# Substitutions in a minibinder against ferrous iron transport protein A

A proline that follows a glycine at the start of a strand marks this site on ferrous iron transport protein A from a Cloacimonadota bacterium. The target, possibly one domain of the protein, also presents neighbouring strands and helices bearing hydrophobic and basic side chains. All structures and binding outcomes here are computed predictions, and none is measured in an assay.

Target sequence: MRNKPLNKGHQHNDNQHHHGQKTIHDLRNGESSEIKDILGGRQFINKAESLGIRKGVKITKVSSQMMHGPVTIKVGQTQIALGHRMANKIIVK

Starting binder, 89 residues: SDYEYLKKNYKNYKIFPSEDDKIILLEVKIDEKTGKPIIKYAYIYSLKKGEFLGAYYDKKEGKIKSLESDDEYEVEIKGNNIKVKKVKQ

Here is the predicted structure of the unmutated complex.
Amino acid sequence: MRNKPLNKGHQHNDNQHHHGQKTIHDLRNGESSEIKDILGGRQFINKAESLGIRKGVKITKVSSQMMHGPVTIKVGQTQIALGHRMANKIIVK
Amino acid sequence: SDYEYLKKNYKNYKIFPSEDDKIILLEVKIDEKTGKPIIKYAYIYSLKKGEFLGAYYDKKEGKIKSLESDDEYEVEIKGNNIKVKKVKQ
Repeated sequence: MRNKPLNKGHQHNDNQHHHGQKTIHDLRNGESSEIKDILGGRQFINKAESLGIRKGVKITKVSSQMMHGPVTIKVGQTQIALGHRMANKIIVK
Repeated sequence: SDYEYLKKNYKNYKIFPSEDDKIILLEVKIDEKTGKPIIKYAYIYSLKKGEFLGAYYDKKEGKIKSLESDDEYEVEIKGNNIKVKKVKQ
């Protein structure tokens, strides 16, 4: 492996984007919450909505296996993997 | 390499390099009734971005679909053998 792990020291200060806002990362495994907002590009939002992922919908965090690894969520009967960066863009209550 | 990192840290996953600078990882379980593999979760890792992307497995179509592009990957299951191929559009 190169000296650079996944996303470590990469580019931006993601914790500034989460001041006062709870994301999927703040949920415990098995915890459910309601989506408050989805911060992302148009394509991500459109595809997420086609799967029933939108403001006001209940989601459940299924697992998060490694620091900065993917997060798996469940919405209805659909299970979806999100990268660390994209999981930061789903605001929950 | 990113491939070797994934192999080391995701040993329980089936890992499929793709021609489009992506690596597909599948979490597979065995169906207790049939003894055949079931795809539990699908992940797309981008070599270009150095990170995992949003993705899901569409069981009806037998495809892994990106939430961040139009990329799709067909999953073929024959017995205990799994193949993954990029869908050309």

In the starting model, binder A55 pairs its backbone with target A81, while binder E51 and D70 form salt bridges with target R85 and K47. Each mutant is made from and compared with the running best, initially this design. Substitutions always refer to the binder.

## G50A+Y56E

G50A+Y56E greatly weakens predicted affinity, and no reliable complex emerges. Binder G50 only grazes target L6, whereas the strand residue Y56 packs against target L51 and I80. A charged glutamate probably suits that hydrophobic surface poorly, although the loss of glycine may also matter.

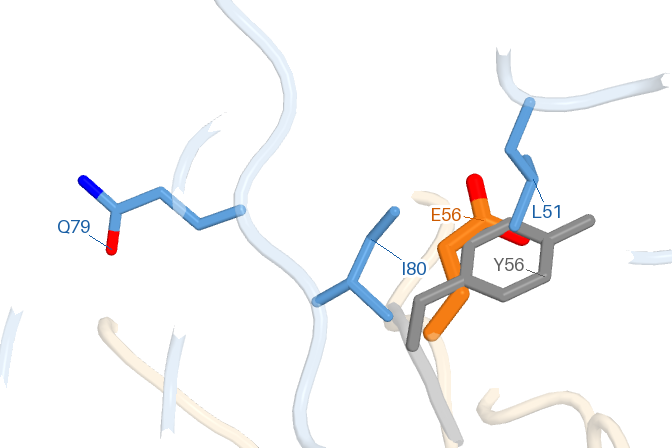
Y56E near target L51, Q79 and I80, with the old side chain gray, the new one orange and target residues blue. Throughout, dashed lines are the polar contacts of just the one model drawn; only those that persist from model to model count as bonds in the text.

## D2E+Y13F+K14E

Carrying D2E+Y13F+K14E, the binder is expected to attach more firmly, and this mutant becomes the running best. In a binder loop, F13 packs against target Q65, which tyrosine only brushes. Helix position 2 loses its salt bridge to target R2, and position 14 has no stable contact before or after. The closer packing may help, but it is not tested alone.

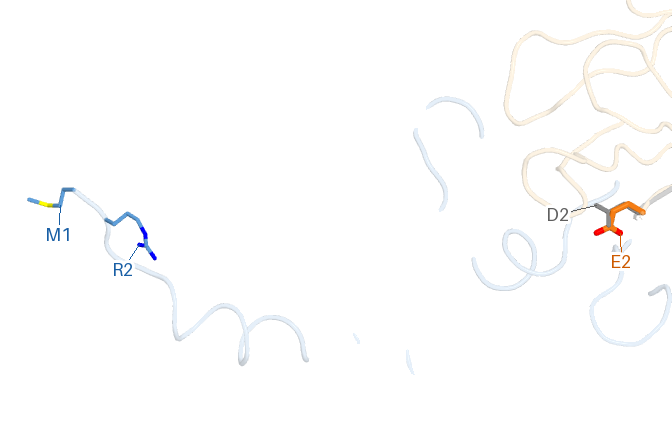
D2E beside target M1 and R2.

## E27D+L67Q

The predicted binding outlook for E27D+L67Q is strongly negative, with no dependable pose. Binder E27 makes only a glancing contact with target Q65, but the loop residue L67 rests on target F44, K47 and I80. A polar amide in this largely nonpolar patch is the likelier cause.

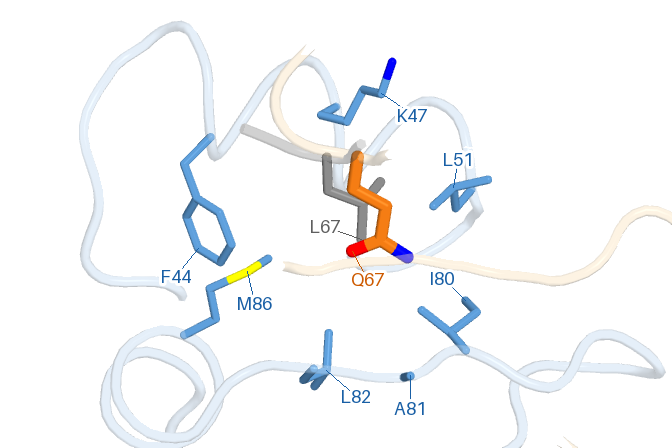
L67Q among target F44, K47, L51 and I80.

## Y43V+F52L+L67F

With Y43V+F52L+L67F, predicted binding drops sharply and the model cannot place the binder confidently. Binder Y43 and F52 both cover target P70, and Y43 also packs on target A81 and hydrogen-bonds to target T72. Aromatic faces stack well against proline, so losing both rings may be costly. The bulkier F67 could also crowd the patch around target F44.

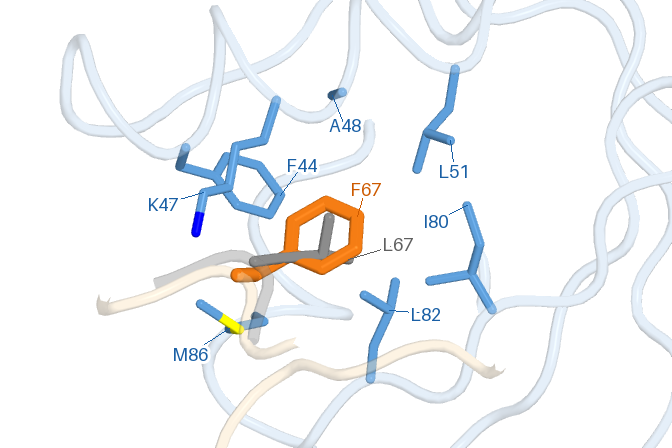
L67F among target F44, K47, I80 and L82.

## F52H+S66A+E68Q

F52H+S66A+E68Q leaves predicted affinity about as it is, and the running best stands. Binder H52 still packs on target P70, suggesting that another flat ring can serve. Binder A66 gains a backbone hydrogen bond to target K47, while Q68 loosens the contact with target M86. Gains and losses may cancel.

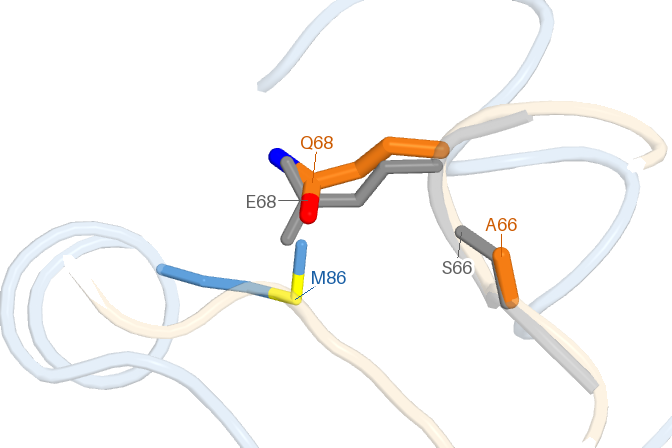
E68Q and S66A with target M86, the old binder laid onto the new pose.

## Y43V+L53I+E68D

Carrying Y43V+L53I+E68D, the binder is predicted to attach less firmly. Binder V43 still meets target P70 and A81 but cannot make tyrosine's hydrogen bond to target T72. Position 53 stays peripheral, and D68 retains packing on target M86. Binder L67 also loses target F44, so the cost may be spread across the interface.

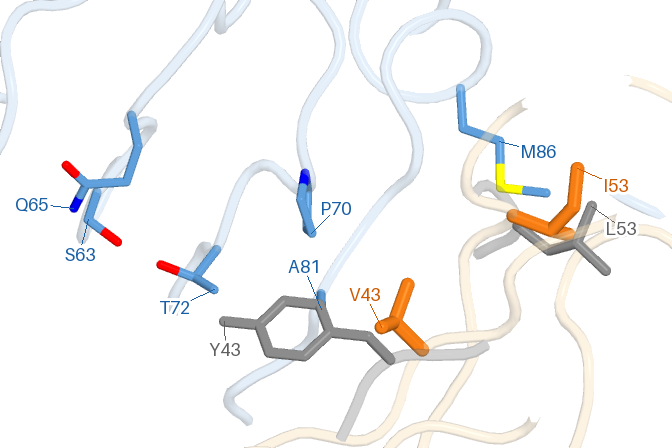
Y43V and L53I with target P70, T72, A81 and M86.

## Y5F+S66D

The computed outlook for Y5F+S66D is positive, making it the running best. Helix position 5 has no lasting target contact either way, and D66, like serine, only skims target K47. Elsewhere, binder F52 gains target G69 and binder Y56 gains target T78, while binder N9 and Y10 leave target M66. A small repositioning, or attraction between aspartate and lysine, may contribute.

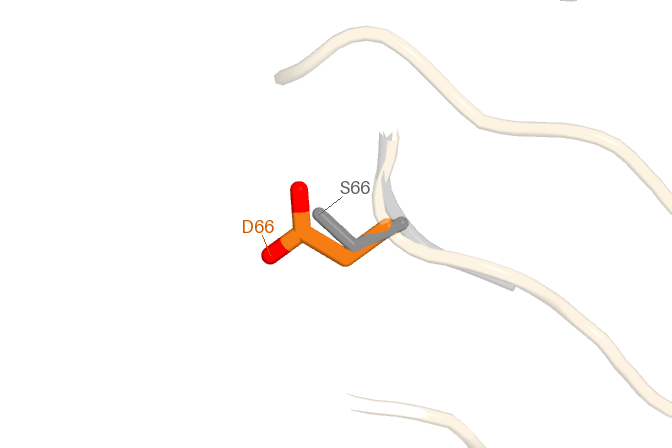
S66D, with no target residue close enough to draw.

## L47K+G62N

With L47K+G62N, predicted binding goes up, and both substitutions are carried forward. Neither binder position contacts the target steadily before or after, so direct contacts do not explain the gain. Elsewhere, binder K40 gains a backbone hydrogen bond to target Q79, and binder Y41 trades target V62 for packing and hydrogen bonding with target S63.

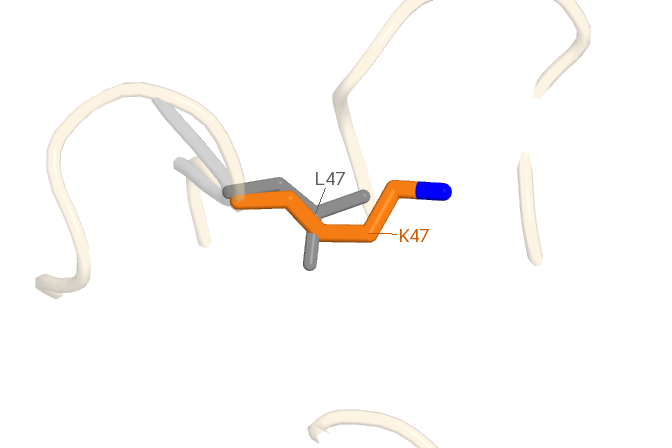
L47K, with no target residue within drawing distance.

## E51D+F52Q

E51D+F52Q severely weakens predicted affinity and yields no credible complex. In the running best, these adjacent strand residues form the salt bridge to target R85 and cover target G69 and P70. Aspartate keeps the charge but has less reach, and glutamine lacks a ring, so either change could be responsible.

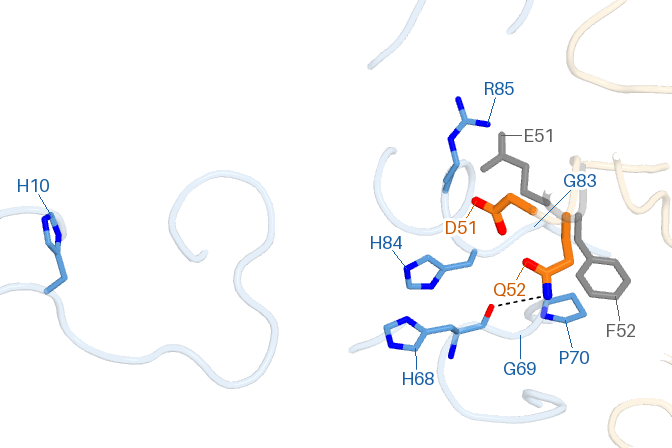
F52Q and E51D near target G69, P70 and R85.

## F5Y+S69G

Carrying F5Y+S69G, the binder is expected to hold less firmly. The restored Y5 grazes target N3 and M66, and binder N9 and Y10 return to target M66. Binder G69 keeps the backbone hydrogen bond to target K47. These contacts do not account for the decline, though glycine might make the loop more costly to order.

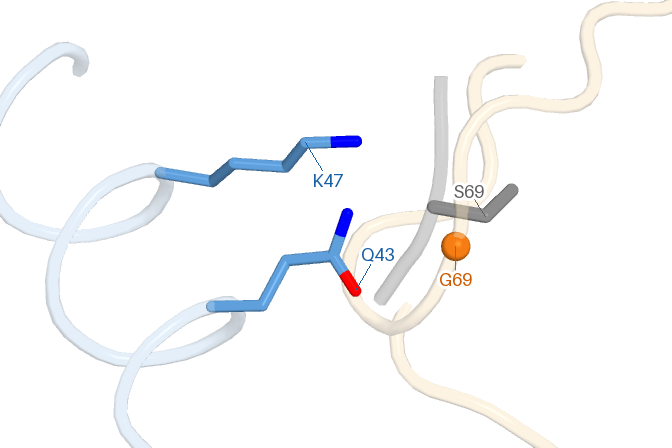
S69G beside target Q43 and K47.

## Y41R+F52M+Y56L

The predicted outlook for Y41R+F52M+Y56L is very poor, with no convincing pose. The replaced rings span the binder's sheet: Y41 lies on target S63 and T72, F52 on target G69 and P70, and Y56 on target L51, T78 and I80. Methionine and leucine remain hydrophobic, hinting that shape matters, but the new arginine confounds that reading.

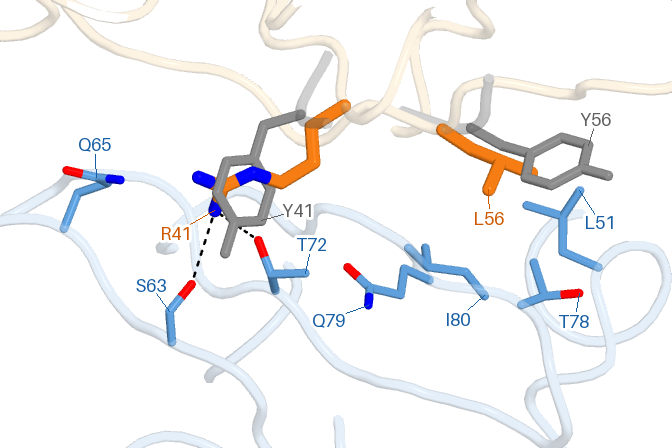
Y41R and Y56L near target L51, S63, T72 and I80.

## F13L+Y43L

With F13L+Y43L, predicted binding falls steeply. Binder L13 no longer packs on target Q65. Binder L43 retains target P70 but loses target A81, along with tyrosine's packing and hydrogen bond to target Q65. Binder K40 and Y41 also lose their bonds to target Q79 and S63, suggesting that this side of the interface loosens as a whole.

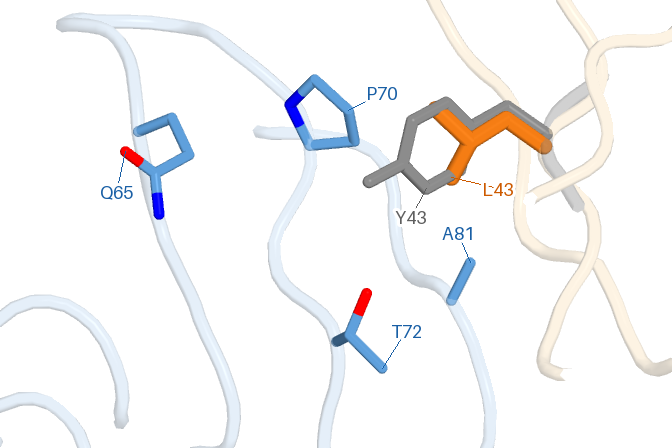
Y43L near target Q65, P70, T72 and A81.

## L53K+L67G

L53K+L67G markedly weakens predicted affinity, leaving the pose unresolved. Glycine removes the side chain with which binder L67 covers target F44 and I80, a plausible cost given the earlier changes there. Binder L53 lies lightly against target A81, L82 and G83, where a lysine may also be unwelcome.

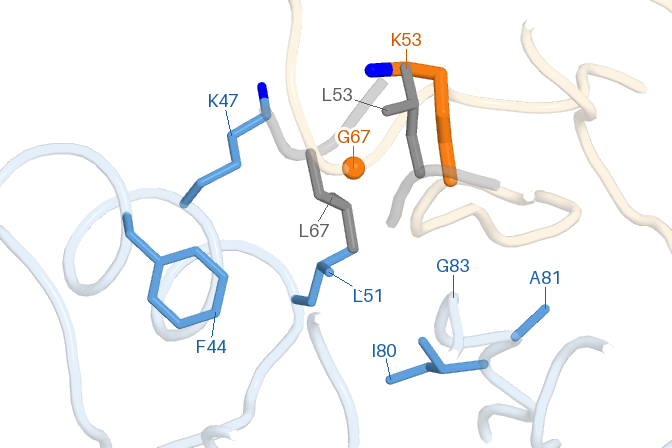
L67G and L53K near target F44, I80, A81 and G83.

## G50D+E51T

Carrying G50D+E51T, the binder is predicted to attach far less firmly. Binder T51 cannot keep the salt bridge to target R85, and D50, which makes no stable target contact, does not replace it. Binder L67 also slips off target I80. The result suggests that the acid's placement matters, though glycine may be needed for the local backbone shape.

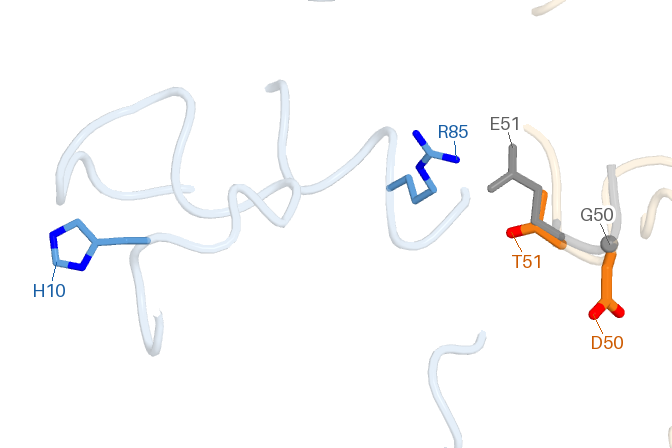
G50D and E51T with target H10 and R85.

## Y10F+F52L

The computed outlook for Y10F+F52L is strongly negative, and no trustworthy pose is found. The binder loop residue Y10 packs on target Q65 and P70, and phenylalanine removes only its hydroxyl. Replacing the F52 ring over target G69 and P70 is the larger chemical change and the more probable cause.

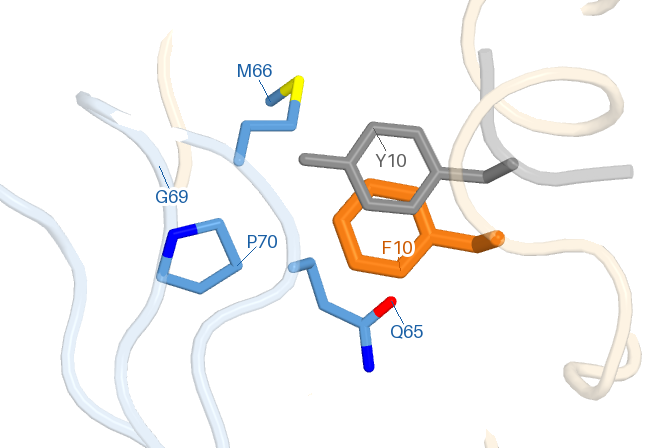
Y10F near target Q65, M66, G69 and P70.

## E51S+A55P+E68A

With E51S+A55P+E68A, predicted binding goes down substantially. Binder S51 loses the salt bridge to target R85. Binder P55 keeps a backbone hydrogen bond to target A81 and adds packing there, while position 68 remains marginal. New backbone bonds from binder L53 to target G83 and binder D66 to target K47 do not compensate. The missing bridge is again a suspect, although proline may strain the strand.

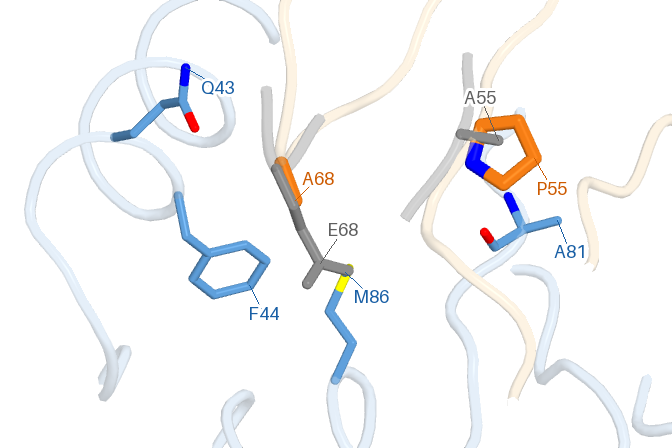
A55P and E68A near target Q43, F44, A81 and M86.

## Y43V+F52L+E68D

Y43V+F52L+E68D greatly weakens predicted affinity and gives no settled complex. Binder E68 is peripheral, but Y43 and F52 both lie on target P70. The earlier mutant combining Y43V and E68D retains F52 and a pose, which points toward F52L, although the backgrounds differ.

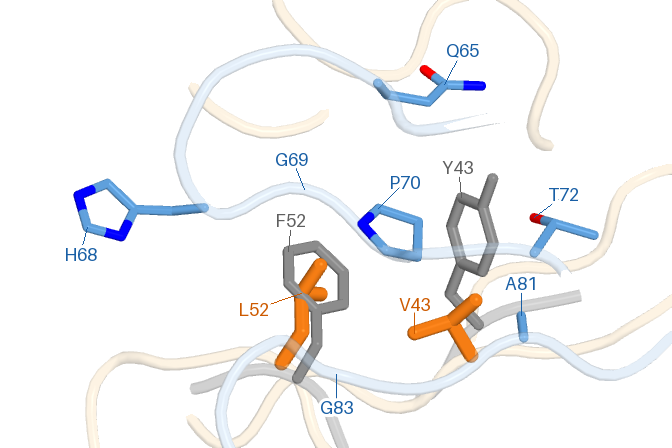
Y43V and F52L near target Q65, G69, P70 and A81.

## What the predictions favor

The overall best design carries D2E+Y5F+Y13F+K14E+L47K+G62N+S66D. It is predicted to bind far better than the start, with a confidently modelled interface.

Final sequence: SEYEFLKKNYKNFEIFPSEDDKIILLEVKIDEKTGKPIIKYAYIYSKKKGEFLGAYYDKKENKIKDLESDDEYEVEIKGNNIKVKKVKQ

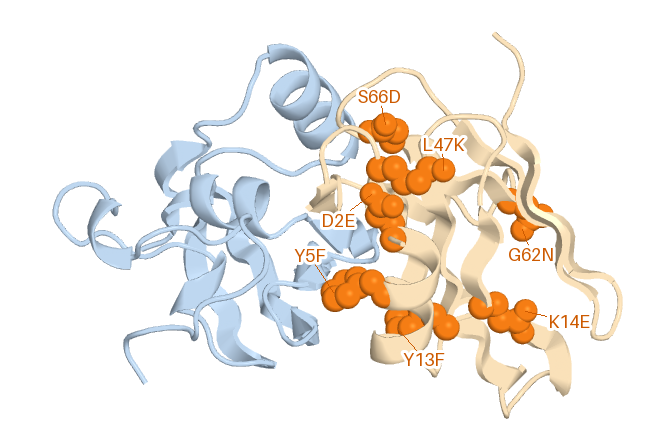
The whole final complex, with the target pale blue, the binder pale orange and side chains that differ from the start as orange spheres.

Because substitutions come in groups, each positional preference is an inference. The predictions favor aromatic rings around target Q65, G69 and P70, supplied by binder Y10, F13, Y43 and F52. Tyrosine adds a hydrogen bond at position 43, and histidine appears tolerated at 52. Binder Y41 supplies a ring and hydroxyl for target S63, while binder K40 and A55 make backbone bonds to target Q79 and A81.

The hydrophobic patch of target F44, L51 and I80 appears to suit binder Y56 and L67. The basic residues call for well-placed acids: binder E51 for target R85, and binder D70 for target K47, which also bonds to the backbone of binder S69.

The models disfavor mutants with nonaromatic residues at binder positions 43 or 52, or with replacements for G50, Y41, E51, Y56 or L67. Predicted gains instead come from peripheral substitutions that leave this core intact.